The target, a DUF3820 family protein from Bacteroidota, poses a problem of mixed chemistry. Its largely helical site sets leucines and other nonpolar side chains among glutamates and arginines, so an antibody must cover greasy surface while accommodating charges of both signs.

Target: MDFDPREQLLKLAHAKMPFGKYEGRFLVDLPEYYVIWLKNNRLPQGLLGRQILEVYELKLNGMESILRELRSRYRKP

Starting antibody Fv: VH: EVQLVESGGGLVKPGGSLKLSCAASGFAVNERWMSWVRQSPEKRLEWVAEVDPGRGNKYYPDTLTGRFTISRDNAKNTLYLEMTSLRSEDTAMYYCASQLLVLYYWGQGTLVTVSA VL: DIVMTQSPSSLAVSVGEKVTMSCRSSQSLLSSDGEFNYLAWFQQKPGQSPKMLIYWADLRLSGVPDRFTGSGSGTDFTLTISSVQAEDLAVYYCKQTRSGNTFGGGTKLEIK

Co-folded model of the target and the binder:
């Protein structure tokens, strides 16, 4: 039985912004100011909103490069 | 800022019971994997309970045989560990832990001593 | 339950020396698709809570010095410190997450 959030992490590593100023950009590559603005003003509902909050927290902790490494190592799930 | 603060530890006689609390701030306890991990005086680490985000399914190691119960109170943003039929081998520092992806947060722990 | 065995239980080395420590599991930690090992390495310095260094056997977290290397697959895993520094004094634990959570017994690293 596997309770490691592997699938969630890999999905995040490959997730792209589906609209707006940075449409098509990987979520991890969104500028920090834009992530903060979305978080505070227009946080999307559902999975995208959760993923934006996850990117924010990884950036806050200096861990965002892990997503880029995973993206280069592993296929989109 | 994520912060976890455990409380409720103390000295207890064998066979007794104790309920530990972990007050969380900076996130909602139902949004992340939450767990209790203990460290014995010999420095061995043992995961003792876990609750998933979402539905709140609870998981325990087979070795604890139903003596420990994890629960959460979303309104108080608090995680609990209820321990019963305590034994001397349960003496440990009990940590509350939270995981978001690769980010792992620990409290400072609360000491439980089981002694006659 | 998956049993995790670490060796040695302790060792003492001088600054600059290479350190290798072992972690063995009673069952394979490889994912069903063969791409991941559900094995992490933690460092616990005196008076601190444990800190994850390595995820999925060989993924070094950001900010962890590159002298720390995780390797291995299946049931046999190794943490190597290529040139030990004074601040590396700690107990090192492996932890499996393939089925439940199980920590190894730890390897205490002391600096001469």
């Amino acid at each position: 039985m596997d309770f490691d959030p592997r699938e969630q992490l890999l999905k995040l590593a490959h997730a792209k912004m589906p609209f707006g100023k940075y449409e098509g950009r990987f979520l991890v590559d969104l500028p920090e100011y834009y992530v903060i603005w979305l978080k505070n003003n227009r946080l999307p509902q559902g999975l995208l909103g959760r993923q934006i909050l996850e990117v924010y927290e990884l950036k806050l902790n200096g861990m965002e490069s892990i997503l880029r490494e995973l993206r280069s190592r592993y296929r989109k799930p | 800022e994520v912060q976890l603060v455990e409380s409720g530890g103390g000295l207890v006689k064998p066979g007794g019971s104790l309920k530990l609390s972990c007050a969380a701030s900076g996130f909602a306890v139902n949004e992340r994997w939450m767990s209790w991990v203990r460290q014995s005086p010999e420095k061995r680490l043992e995961w003792v309970a876990e609750v998933d985000p979402g539905r709140g399914n609870k998981y325990y190691p087979d070795t604890l045989t139903g003596r420990f119960t994890i629960s959460r109170d979303n309104a108080k943003n608090t995680l609990y560990l209820e321990m019963t039929s305590l034994r001397s081998e349960d003496t440990a520092m009990y940590y509350c832990a939270s995981q978001l992806l690769v980010l792992y947060y620990w409290g400072q722990g609360t000491l439980v001593t089981v002694s006659a | 339950d998956i049993v995790m065995t670490q060796s040695p239980s302790s060792l003492a080395v001088s600054v600059g020396e290479k350190v290798t420590m072992s972690c063995r599991s009673s069952q394979s930690l490889l994912s069903s698709d063969g791409e991941f090992n559900y094995l992490a390495w933690f460092q616990q310095k005196p008076g601190q809570s444990p800190k994850m260094l390595i995820y999925w056997a060989d993924l070094r977290l950001s900010g962890v010095p590159d002298r720390f290397t995780g390797s291995g697959s299946g049931t046999d895993f190794t943490l190597t410190i290529s040139s030990v520094q004074a601040e590396d004094l700690a107990v090192y634990y492996c932890k499996q997450t393939r089925s439940g959570n199980t920590f190894g017994g730890g390897t205490k690293l002391e600096i001469k």

All structures and binding effects described here are computed, and none is measured. Numbering is sequential along each chain. Antibody residues are marked VH or VL, and unmarked residues belong to the target. Each mutant is compared with the parent, the best design so far.

## Conservative changes

What do VH V102I, VL S31T, VL T97S and VL R98K do together?

Predicted binding is reduced. VH I102 lies more firmly against L9 and I66 than valine does, but VL T31 only touches R6, where serine makes a hydrogen bond. That loss may contribute. The other two positions make no lasting target contact.

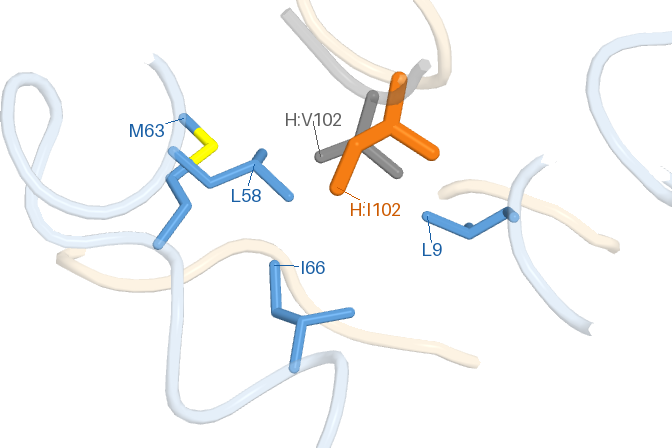
VH V102I near L9, L58, M63 and I66, with the old side chain gray, the new one orange and target residues blue. Here and below, any dashes link polar atoms that lie close in one sampled model; the text goes by what most predictions agree on, which may be fewer bonds.

## CDR-H1 and CDR-L3

How does a mutant with VH R32V, VH W33F, VL R98G and VL G100S fare?

It ranks far lower, and no reliable complex emerges. In the parent, VH R32 forms a salt bridge with E57, which valine cannot make. VH W33 only grazes F3 and the VL positions are off the interface, so the lost charge is a plausible suspect.

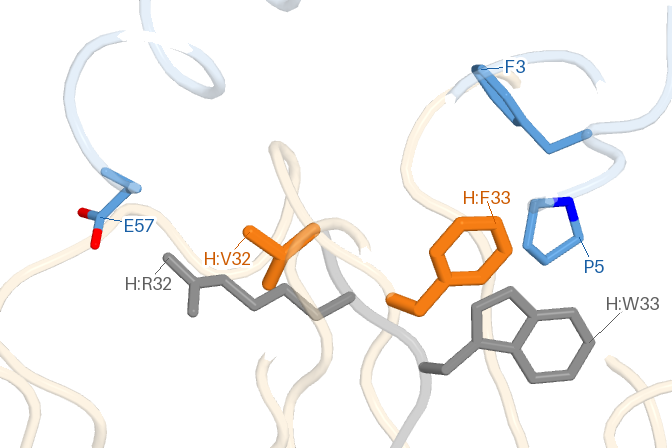
VH W33F and R32V with F3, P5 and E57.

## Reversing a charge

What happens with VH R32D alone?

It is predicted to be very harmful, leaving no dependable binding geometry. Aspartate replaces the positive partner of E57 with a like charge, probably turning attraction into repulsion.

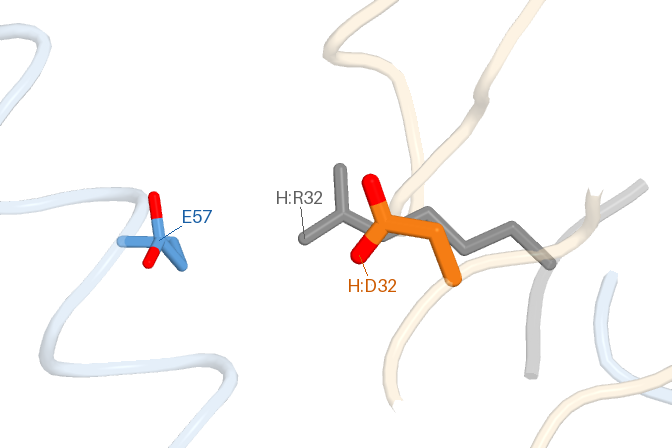
VH R32D beside E57.

## Around M63

What follows from VH Y59R, VH L103K, VH Y105F and VL S62Y?

Predicted binding is greatly reduced, and the antibody cannot be placed with confidence. Lysine puts a charge where VH L103 meets E57, L58, N61 and M63. Phenylalanine lacks the hydroxyl of VH Y105, which hydrogen-bonds to E57 and N61. Tyrosine may crowd the spot where VL S62 touches M63 and bonds to S65. VH Y59 has no steady contact, but any of the others could be responsible.

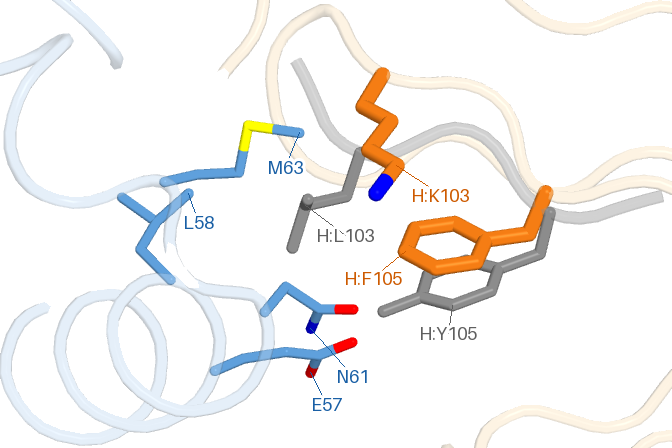
VH L103K and Y105F, laid onto the parent's pose, with E57, L58, N61 and M63.

## A tyrosine in CDR-L1

How does the pair VL E35Y and VL T97S compare?

The mutant ranks lower. Where glutamate only brushes Y74, tyrosine rests against it and adds a backbone hydrogen bond, while VL S97 grazes R6. However, VH Y105 loses its bond to E57, VL L61 leaves I66, and VL S62 trades S65 for the G62 backbone. The local gain may come at the expense of the wider fit.

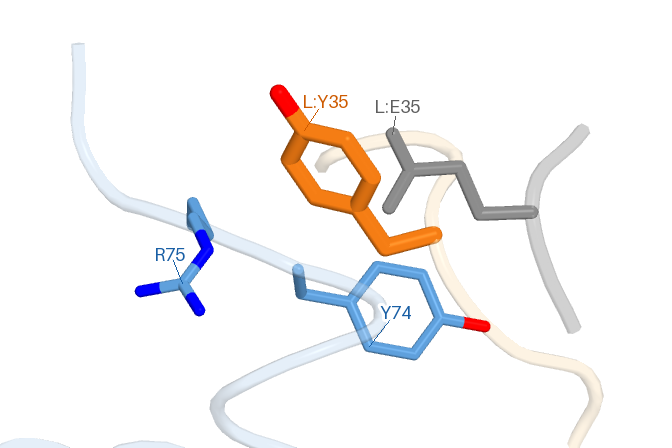
VL E35Y near Y74 and R75.

## From ring to branch

What is the effect of VL F36V?

It is predicted to be helpful, and this mutant becomes the parent. Valine touches R6 and Y74 just as phenylalanine does, and VL S62 gains a hydrogen bond to the G62 backbone. The ring appears unnecessary, though the contacts do not clearly explain the gain.

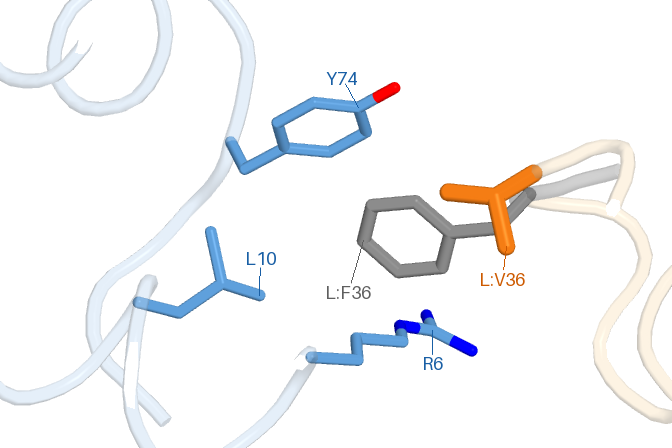
VL F36V among R6, L10 and Y74.

## A leucine isomer

What comes of VH L100I with VL G100S?

Predicted binding falls sharply, with no trustworthy complex. VH L100 lies against E57, and isoleucine, branching nearer the backbone, may distort CDR-H3. VL G100 does not contact the target, but losing its flexibility could also matter.

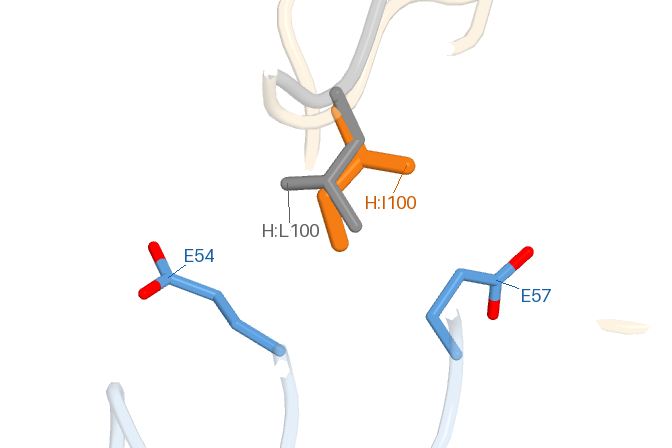
VH L100I near E54 and E57.

## Glycine in CDR-H3

How does VH L100G perform alone?

This mutant ranks far below the parent. Glycine gives up E57 and scarcely reaches E54. Although VH V102 gains L58, VH L101 loses it, VL W56 leaves Y74 and VL L61 leaves I66. A side chain here seems to help seat the whole interface.

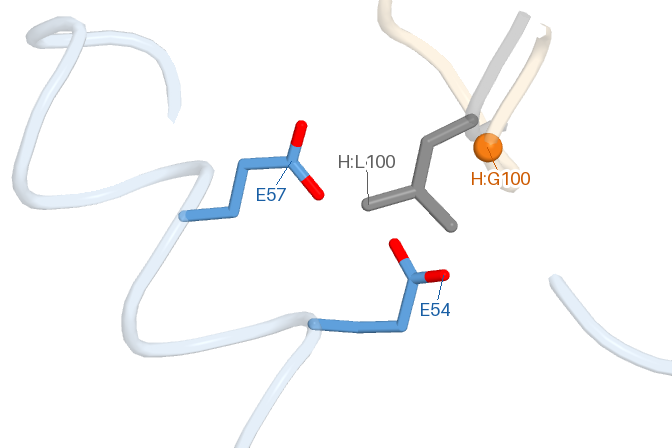
VH L100G with E54 and E57.

## Flexible side chains

What about VH L103M, VL E35M, VL D58E and VL G100K?

The set is predicted to be harmful. VH M103 keeps leucine's partners, VL E58 retains the salt bridge to R73, VL M35 settles against Y74, and VL K100 has no lasting contact. Yet VL L59 loses E69 and L70, perhaps because its longer neighbor shifts CDR-L2.

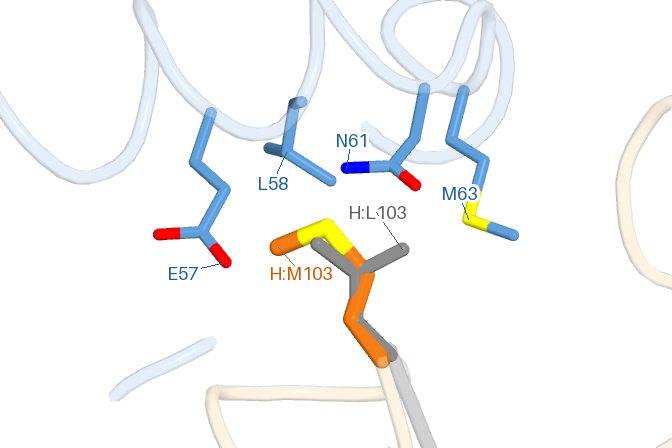
VH L103M among E57, L58, N61 and M63.

## Moving a branch

Does VH L101I change the picture?

Predicted binding is reduced. Leucine reaches Q8, L9, E54 and L58, while isoleucine keeps all but Q8. Both are equally large, so shape probably matters here.

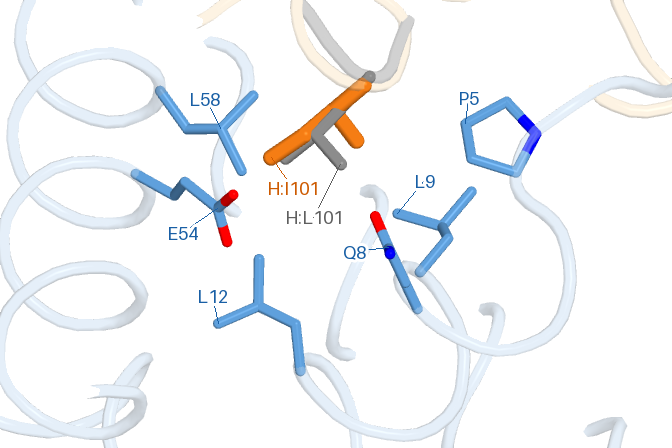
VH L101I with P5, Q8, L9, L12, E54 and L58.

## Adding bulk

What results from VH V29I, VH L100F, VH V102I and VL R98K?

Predicted binding is greatly improved, and this mutant is the new parent. VH F100 extends leucine's contact with E57 to E54 and L58, plausibly covering the nonpolar stems of the glutamates. VH I102 rests on L9, while VH I29 and VL K98 stay off the interface. Elsewhere, VL Y55 gains L70 and VL L59 gains R73, though VH L103 withdraws from E57, L58 and N61. This mutant alone cannot assign the credit.

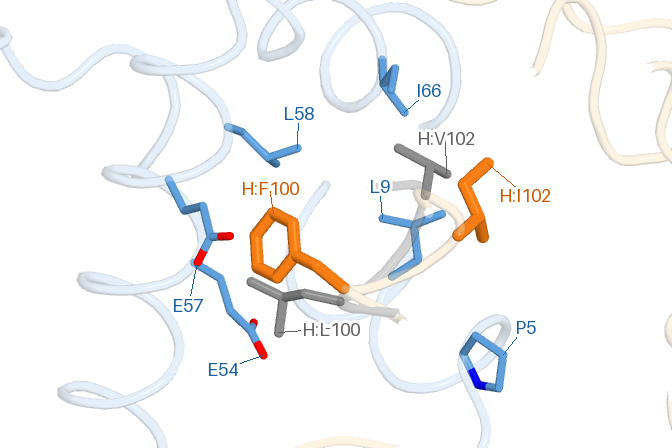
VH L100F and V102I with P5, L9, E54, E57, L58 and I66.

## Around R6

How do VL D33E and VL W56V affect the design?

Together they are predicted to be very harmful. VL W56 spans R6, L9, L10, L70 and Y74, and valine holds none of them. VL E33 keeps the charge but loses aspartate's salt bridge to R6, and VL S31 loses its bond to R6 too. New VH contacts with P5, I66 and E57 apparently cannot compensate.

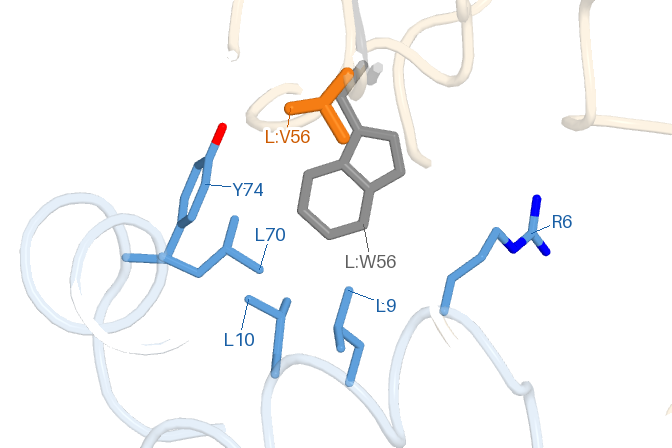
VL W56V with R6, L9, L10, L70 and Y74.

## Trimming CDR-H3

Where do VH L101A and VH I102V leave the design?

It ranks far lower. Alanine only skims L9, abandoning Q8, E54 and L58, and VH F100 also loses L58. VH V102 keeps L9 and adds I66, and VH L103 regains its old partners, so the space left by VH L101 is the likelier cause.

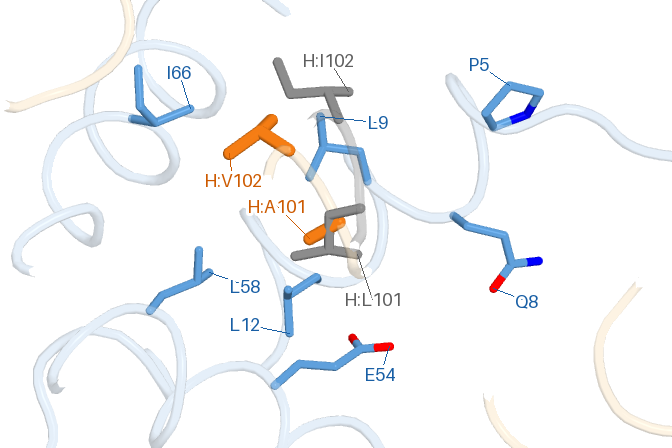
VH L101A and I102V with P5, Q8, L9, L12, E54, L58 and I66.

## CDR-L2 and beyond

What is predicted for VH R32K, VL Y55K, VL L59Y and VL S62L?

Predicted binding is much reduced, and no convincing complex forms. VL K55 puts a charge where tyrosine meets L70, VL Y59 adds bulk where leucine touches E69 and R73, and VL L62 lacks the hydroxyl that bonds to S65. VH K32 stays positive but may pair differently with E57. These effects cannot be separated.

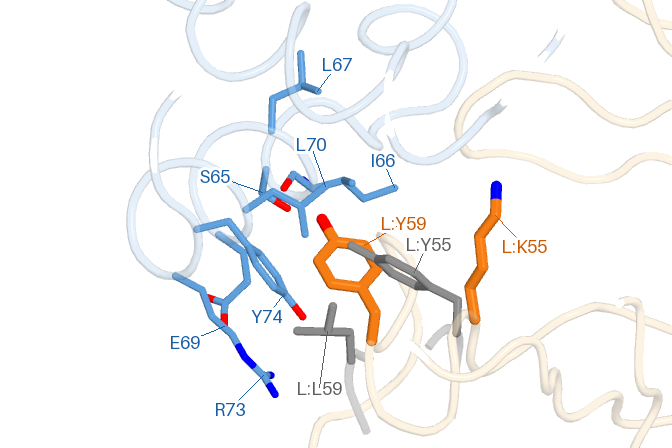
VL L59Y and Y55K, laid onto the parent's pose, with S65, I66, E69, L70, R73 and Y74.

## Rings in CDR-H3

What do VH F100P, VH L101F, VH I102F and VL S62G produce?

The mutant ranks far lower, and its placement is uncertain. Proline removes the aromatic cover over E54, E57 and L58 and constrains the loop. The new phenylalanines may crowd L9, and glycine cannot replace serine's side-chain bond to S65.

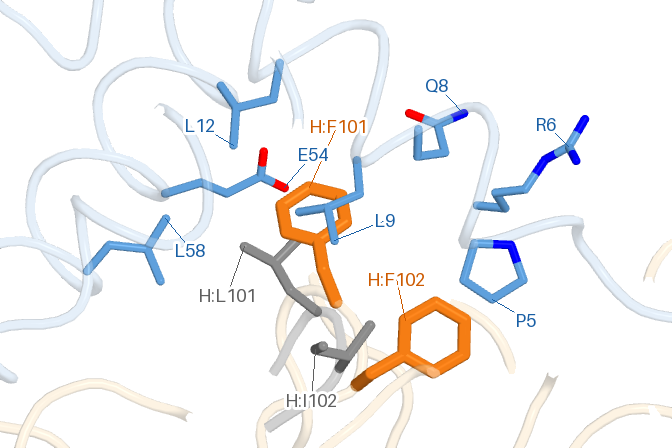
VH L101F and I102F with P5, R6, Q8, L9, L12, E54 and L58.

## A single reversion

What does VH F100L do on its own?

It is predicted to be very harmful. Leucine keeps E57 but misses E54 and L58. VH L101 also loses L58 and VL Y55 loses L70, while VH L103 returns to E57 and L58. This isolates phenylalanine as a major contributor in the parent.

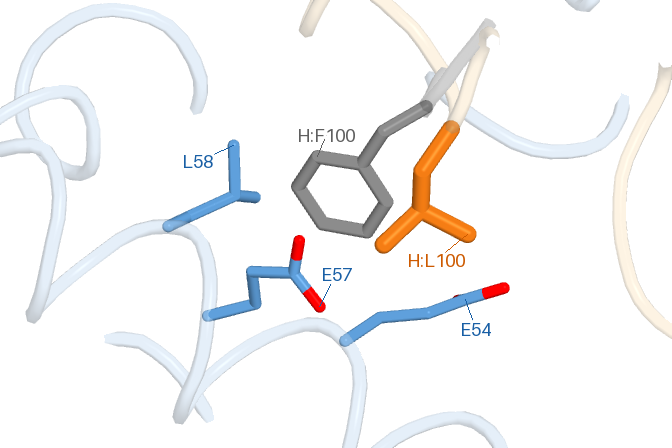
VH F100L with E54, E57 and L58.

## CDR-H1 and CDR-L1

How does the pairing of VH W33P and VL E35L turn out?

Predicted binding is improved, and both mutations are kept. Proline maintains the contact that tryptophan has with F3. In this parent, VL E35 forms a salt bridge with R6. Leucine instead lies against R6 and makes a backbone hydrogen bond with Y74. VL Y38 gains a hydrogen bond to D4, and VH L103 regains N61, though VH I102 leaves L9. Either mutation could drive the gain.

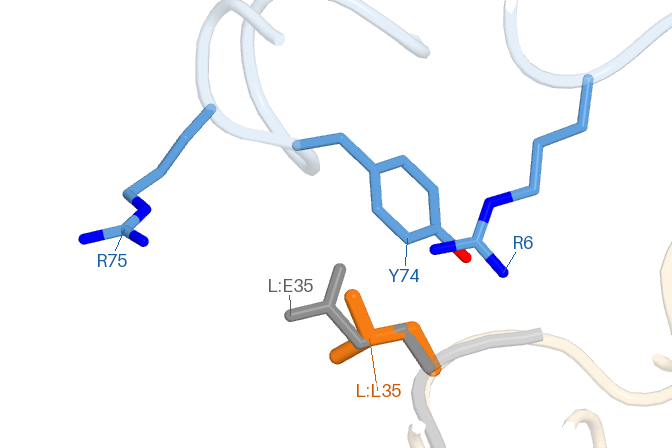
VL E35L near R6, Y74 and R75.

## What the target wants

This last mutant is the best overall, ranking far above the start with a confidently predicted interface. It carries VH V29I, W33P, L100F and V102I, and VL E35L, F36V and R98K.

Final design: VH: EVQLVESGGGLVKPGGSLKLSCAASGFAINERPMSWVRQSPEKRLEWVAEVDPGRGNKYYPDTLTGRFTISRDNAKNTLYLEMTSLRSEDTAMYYCASQFLILYYWGQGTLVTVSA VL: DIVMTQSPSSLAVSVGEKVTMSCRSSQSLLSSDGLVNYLAWFQQKPGQSPKMLIYWADLRLSGVPDRFTGSGSGTDFTLTISSVQAEDLAVYYCKQTKSGNTFGGGTKLEIK

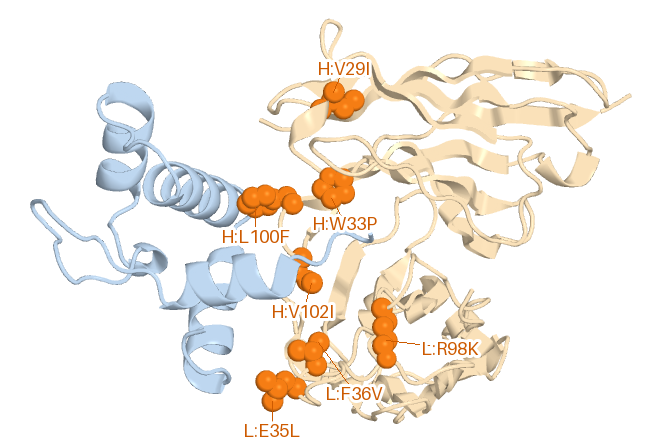
The final complex, with the target pale blue, the antibody pale orange and side chains that differ from the start as orange spheres.

The predictions favor a nonpolar center, with phenylalanine at VH 100 over E54, E57 and L58, and leucine at VH 101 reaching Q8 and L9. Evidence from combined mutations also supports a broad aromatic at VL 56 against L9, L10 and L70, and leucine at VH 103 by M63. Near R6 and Y74, valine is preferred to phenylalanine at VL 36, and leucine is accommodated at VL 35.

Around this center, the modelled interface pairs VH R32 with E57, VL D33 with R6 and VL D58 with R73. Hydroxyls at VH Y105, VL S31 and VL S62 supply hydrogen bonds.

The predictions argue against a negative charge at VH 32, smaller side chains at VH 100, and shortening or rebranching VH L101. They also suggest caution about shrinking VL W56, removing those hydroxyls, or placing lysine against the target's nonpolar surface.